Side-chain preferences of a nanobody against phosphoribosylaminoimidazole-succinocarboxamide synthetase

The target, from the phosphoribosylaminoimidazole-succinocarboxamide synthetase of Erysipelotrichaceae, has the sequence: MEEKAAHLLYFLIKDHPFVDGCKRIGMTIFLEFLNKNHHLFVNGKQIISNNTLVAITLMIAQSMPEEKETMVNLVMHFLST

The starting nanobody, numbered sequentially like the target, is: QWQLVESGGGLVQAGGSLRLSCTASGFTVSDNDMGWYRQTAGNEREWVAFIDSRGFTLYADSVKGRFTISRDNAKNTVYLQMNSLKPEDTAVYYCATFKPDYDDRYAYWGQGTPVTVSS

Predicted complex (target, then binder):
Amino acid sequence: MEEKAAHLLYFLIKDHPFVDGCKRIGMTIFLEFLNKNHHLFVNGKQIISNNTLVAITLMIAQSMPEEKETMVNLVMHFLST
Amino acid sequence: QWQLVESGGGLVQAGGSLRLSCTASGFTVSDNDMGWYRQTAGNEREWVAFIDSRGFTLYADSVKGRFTISRDNAKNTVYLQMNSLKPEDTAVYYCATFKPDYDDRYAYWGQGTPVTVSS
């Protein structure tokens, strides 16, 4: 679950051909994926805060391609805590 | 209003060390995710280091083991300790924090502090 969601976010931000400033679309699709899998809220709290999602999204966008595993592991870390 | 001010940059020889500082005003660094980025002329900004509000840290592969991000909550300041510096680390270093923005302005940046590593 966490691994699939992490790869989805990475793909949407880094690999998907969204034009100009479409990080919001990627984040929205990512959150909807979590919601449809009943993983967006845990004990009434959103599993990843909006500020943290923005931080991760920018890190992915401005990371080197060889850092993919690091970015995926980062996303999985926040989805597990 | 939120502001970030970087300092501590300069000229250093390869193998040397520098400590960059990023002092925040308008918000508390311990309540926010913080990052360091760097940029060389003609290139996009490159992510370097990250610290979250709980103290989790992460580093770009190119600096892992050489750079350490930390914070001093009493001084409302984030640091980047840069050891074993290489000429490829030459860049302007920027501190950043993050806030959702519906206008796609996702980050607050400082003015940058230049670092030059000579061989």

All structures and effects described here are a model's predictions, plausible but not verified by measurement.

The first trial, Y106→H in the binder's CDR3, is predicted to destabilize the complex. Tyrosine lies against target K23, M27 and V54 and hydrogen-bonds to the backbone of R24, whereas the histidine variant cannot be placed reliably. A smaller, more polar ring probably covers this patch less well. The starting sequence remains the working design.

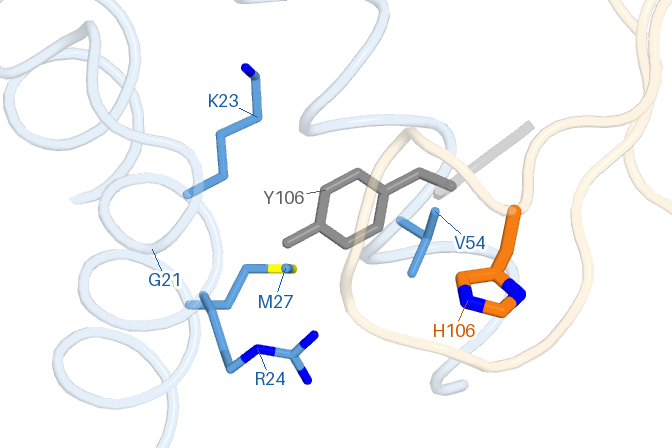
Y106→H beside target K23, R24, M27 and V54, with the old side chain gray, the new one orange and target residues blue. Only one of the repeated predictions is pictured each time, with dashes for its possible hydrogen bonds; only those that persist from model to model count as bonds in the text.

In CDR2, D52→L is computed to be unfavorable. The aspartate rests on target F78, and with leucine no dependable binding mode emerges. Leucine might seem the better partner for a phenyl ring, but its bulk or lack of polarity may not suit this loop.

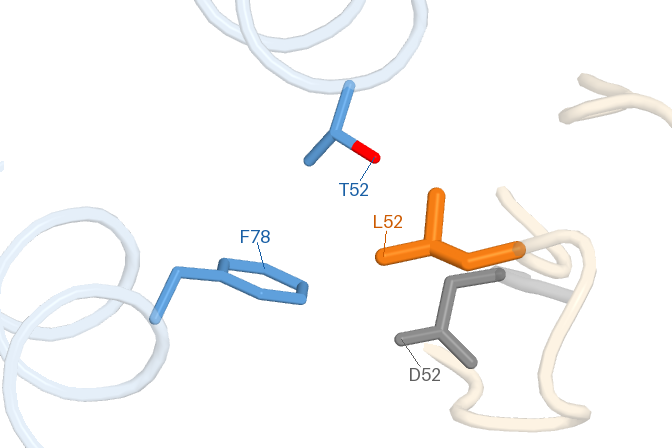
D52→L with target T52 and F78.

Y106→W leaves predicted stability about unchanged, and tyrosine stays. Tryptophan still covers target K23, M27 and V54, and lies against R24 instead of hydrogen-bonding to its backbone. This suggests that a broad aromatic face matters more here than that particular bond.

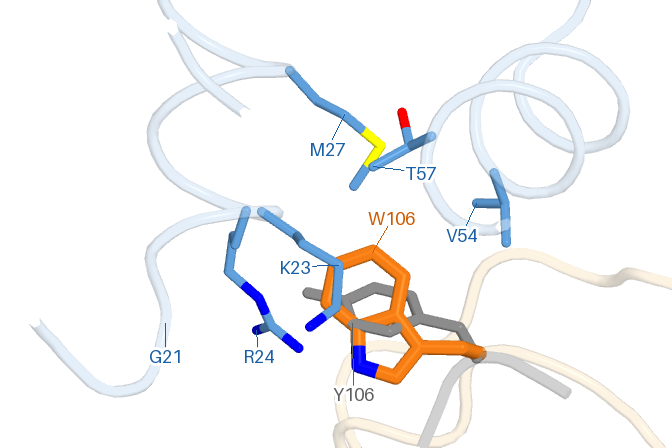
Y106→W among target K23, R24, M27 and V54.

The CDR3 edit K99→P is predicted to destabilize the complex. Lysine only grazes target N51 and V54, yet the proline variant has no reliable placement. With so little contact at stake, the cause may lie in the loop's shape, since proline restricts the backbone and removes an amide hydrogen.

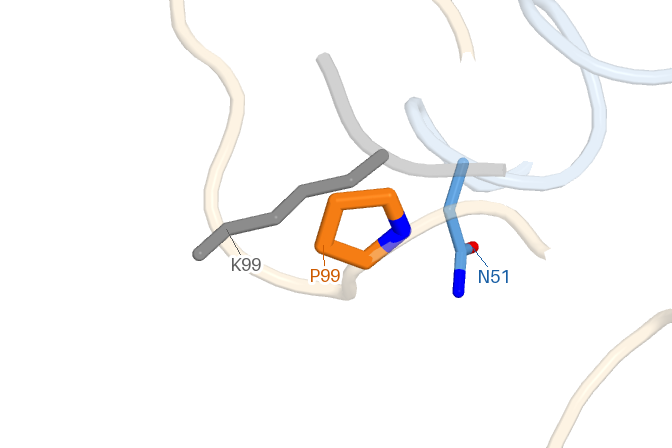
K99→P near target N51.

At the neighboring position, F98→Y is predicted to stabilize the complex greatly, and it enters the working design. Both rings sit on target V54, A55 and L58, so the contacts do not explain the gain. The added hydroxyl may suit a partly exposed ring edge while leaving the hydrophobic packing intact.

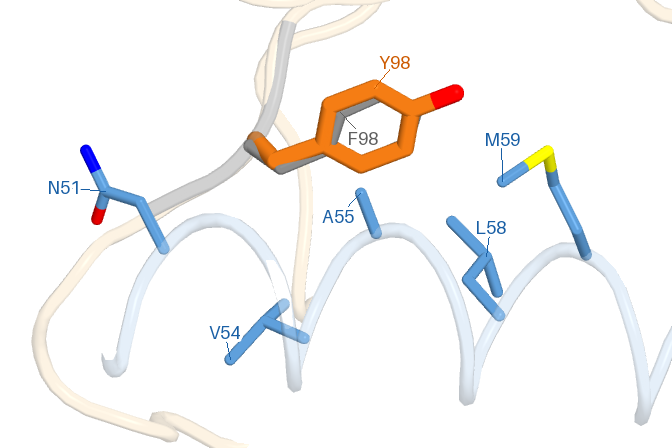
F98→Y against target V54, A55 and L58.

P100→D, made with Y98 in place, is computed to be favorable and is also carried forward. In the working design, proline touches only target N51. Aspartate forms a salt bridge with target R24, packs against N50 and V54, and makes a backbone hydrogen bond to N51. Pairing an acid with the nearby arginine plausibly accounts for much of the benefit, and a freer backbone may contribute.

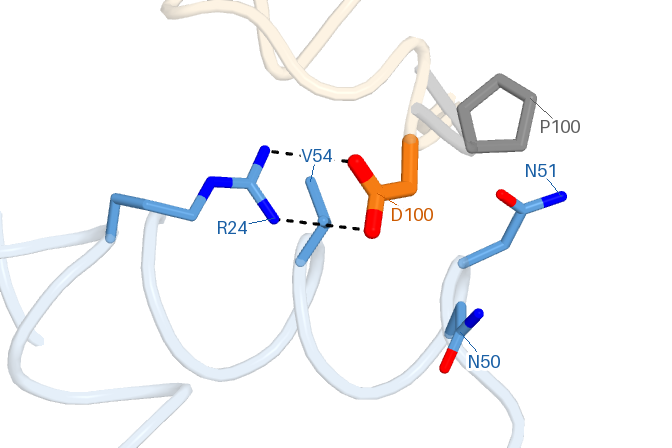
P100→D with target R24, N50, N51 and V54.

A large destabilization is predicted for Y98→M. The tyrosine now rests on target A55 and L58, and its replacement leaves the binder's position uncertain. A flexible chain apparently cannot substitute for a flat, rigid ring on this helical surface, even though it is hydrophobic.

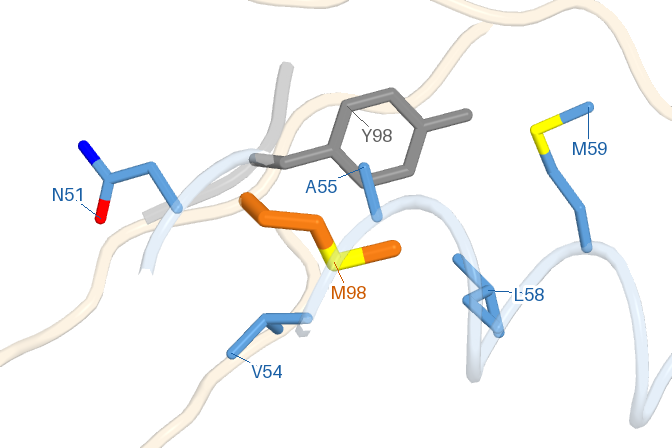
Y98→M beside target V54, A55 and L58.

In the binder's CDR2, L58→P is predicted to stabilize the complex and joins the working design. Leucine contacts target T70 and L74, while proline keeps only L74. Elsewhere, however, binder F56 gains contact with target F78, and binder D61 gains a hydrogen bond to target T70. The compact, rigid residue may let its neighbors settle more closely against the helix.

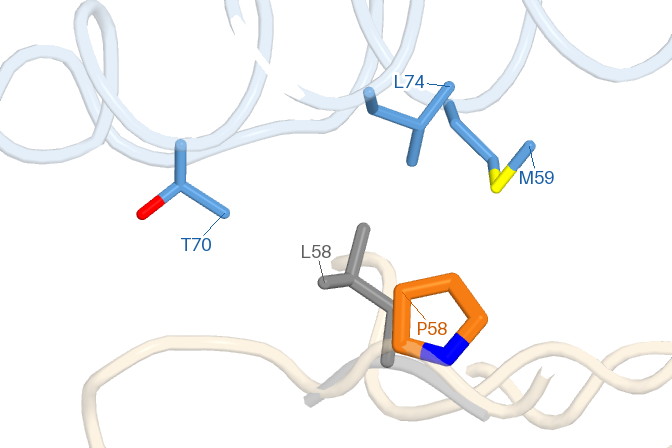
Binder L58→P with target M59, T70 and L74.

The trial of F50→M in CDR2 is computed to be unfavorable. Methionine retains the ring's partners, target M59 and F78, but the CDR3 contacts shift. Binder D100 loses its salt bridge to target R24, its packing on N50 and its backbone hydrogen bond to N51. New contacts, from binder Y98 and D100 to target N51 and from binder Y102 to target M27, apparently fail to compensate. The phenyl ring may help set the orientation of the whole binder.

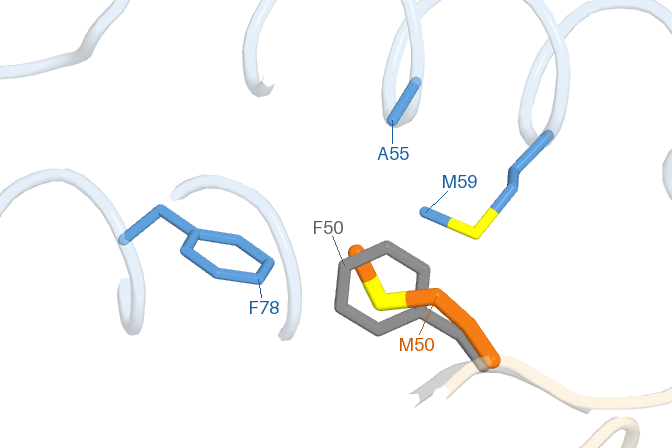
F50→M facing target A55, M59 and F78.

With Y106→S, the complex is predicted to be destabilized. Tyrosine covers target K23, M27 and V54, whereas serine merely brushes target V54 and L58. Together with the histidine and tryptophan results, this points to a need for a large ring that can span both hydrophobic side chains and the aliphatic part of the lysine.

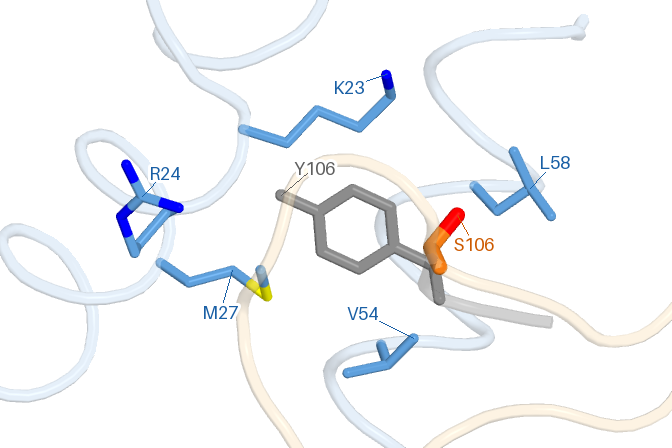
Y106→S near target K23, M27, V54 and L58.

F56→N in CDR2 is computed to be strongly unfavorable. Phenylalanine lies against target H77 and F78, but asparagine reaches only F78, and binder D61 loses its hydrogen bond to target T70. Binder F50 and D52 gain packing on target A55 and F78, respectively. A small amide is probably a poor substitute where the target offers two rings to pack against.

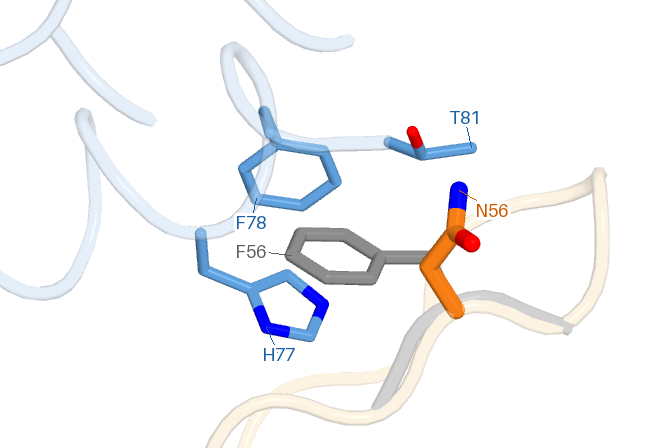
F56→N with target H77, F78 and T81, the old binder superposed on the new pose.

D52→T is predicted to destabilize the complex severely. Aspartate has only marginal contact with target F78 in the working design; threonine packs against it, and binder F50 gains target A55. These added contacts do not account for the loss. Since leucine was also unfavorable, aspartate may serve the shape or solvation of CDR2.

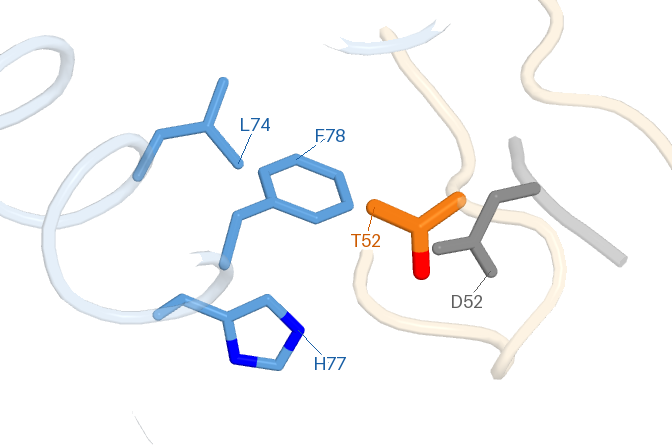
D52→T beside target L74, H77 and F78.

For F56→L, the computed effect is unfavorable. Leucine keeps target H77 but gives up F78, and the bond from binder D61 to target T70 again disappears, although binder W47 and D52 gain packing on target E67 and F78, respectively. The penalty is milder than with asparagine, suggesting that hydrophobic bulk replaces part of what the aromatic ring provides.

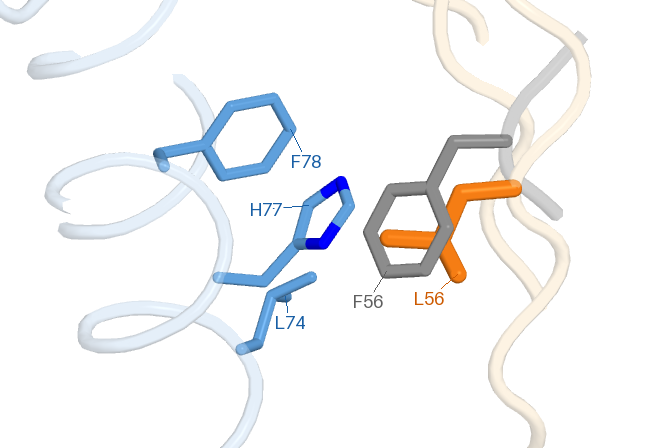
F56→L against target L74, H77 and F78.

In CDR1, D33→Y is predicted to destabilize the complex. Both residues hydrogen-bond to target T52, tyrosine also packs against it, and binder Y98 gains a backbone hydrogen bond to target N51. The contacts offer no clear cause, though a short polar group may simply fit this site more easily.

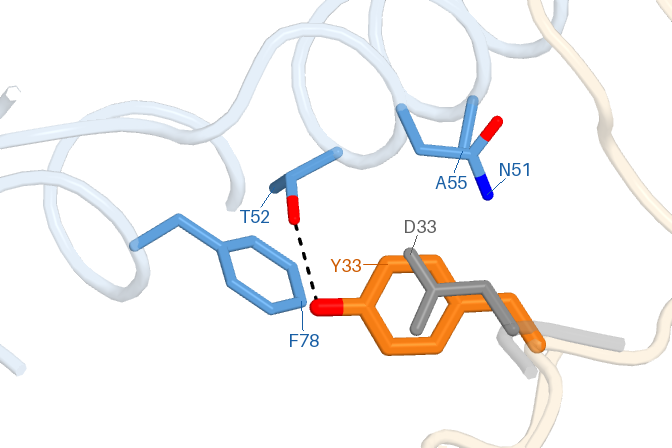
D33→Y with target N51, T52 and A55.

The CDR2 edit R54→P is computed to be roughly neutral and is not retained. Arginine only skims target T81, and proline makes no persistent contact, so this position appears to contribute little to the interface.

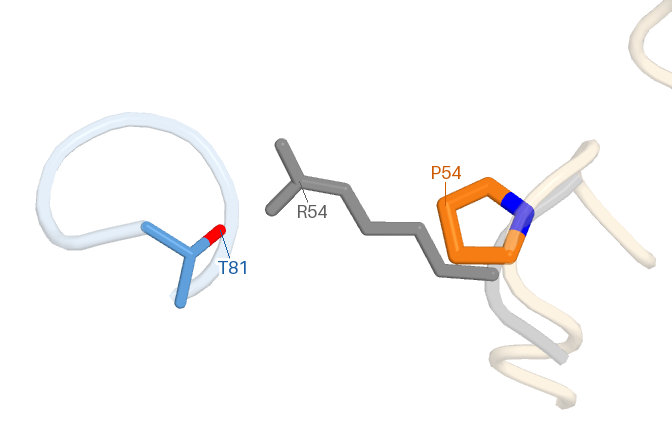
R54→P near target T81.

An unfavorable effect is computed for K99→T. Where lysine lightly touches target N51 and V54, threonine makes a backbone hydrogen bond to N51, as does binder Y98, and binder F50 gains target A55. Binder D100 now packs on target N51 but loses its backbone bond there, its contact with V54 and its salt bridge to R24. As with proline, replacing the lysine may disturb the loop, here at the expense of the adjacent aspartate.

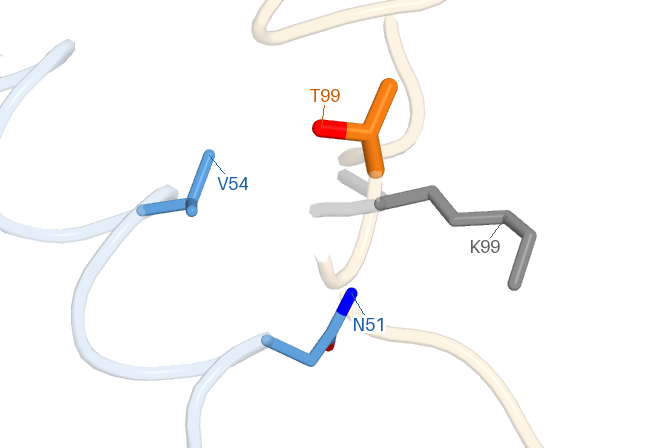
K99→T beside target N51 and V54.

F50→R is predicted to destabilize the complex greatly. Phenylalanine sits against target M59 and F78, and the arginine variant yields no trustworthy arrangement. Burying a charge in this nonpolar patch is probably costly, which would explain why arginine fares worse than methionine.

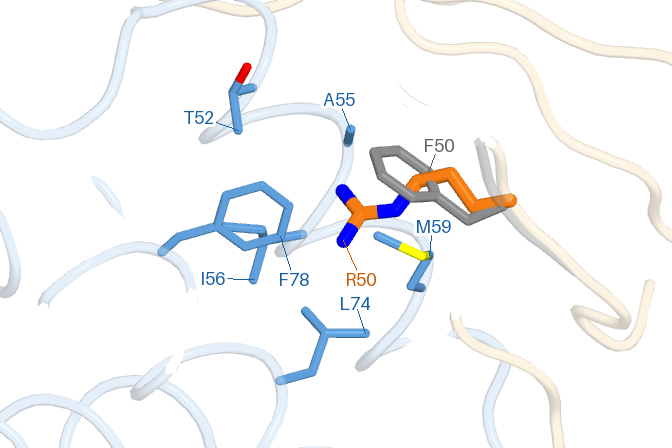
F50→R with target A55, M59 and F78, the variant superposed on the earlier design's pose.

The best design of the series carries F98→Y, P100→D and L58→P, and is predicted to form a far more stable complex than the starting nanobody, with a confidently modelled interface. Its sequence is: QWQLVESGGGLVQAGGSLRLSCTASGFTVSDNDMGWYRQTAGNEREWVAFIDSRGFTPYADSVKGRFTISRDNAKNTVYLQMNSLKPEDTAVYYCATYKDDYDDRYAYWGQGTPVTVSS

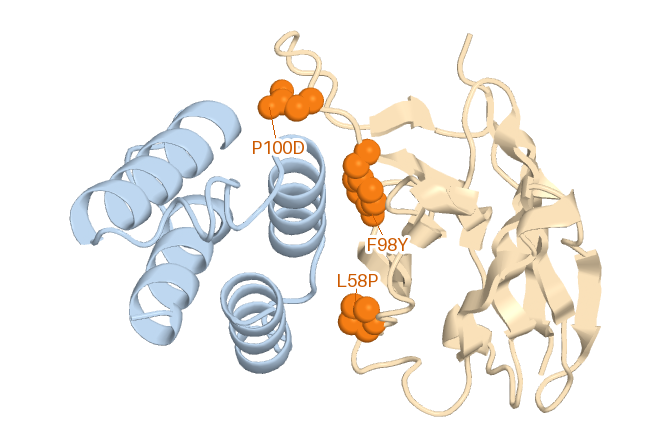
The final complex, with the target pale blue, the binder pale orange and the side chains that differ from the start as orange spheres.

The predictions favor a binder that lays aromatic rings on the target's helices. Tyrosine is the preferred residue tried at binder position 98, over target A55 and L58, and either tyrosine or tryptophan serves at 106, over target K23, M27 and V54. Phenylalanine is favored at 50, against target M59 and F78, and at 56, against target H77 and F78. Around these rings, the preferred binder has aspartate at 100 to pair with target R24, aspartate at 33 to bond with target T52, and a compact proline at 58 beside target L74.

The framework also contributes to the modelled interface, although no trial tests it. Binder W47 meets target M59, M71 and the backbone of Q62, while binder Y37, E46 and W109 contact target Q62, M64 and L58, respectively. Binder D61 hydrogen-bonds to target E67 and T70 despite sharing the glutamate's charge.

The predictions disfavor smaller or non-aromatic replacements for the four rings, especially the charged arginine at binder position 50. They also favor keeping binder D52 and K99, which hardly touch the target but may support the loops that do. Added contacts alone are a poor guide, since several variants gain them and are still computed to be less stable.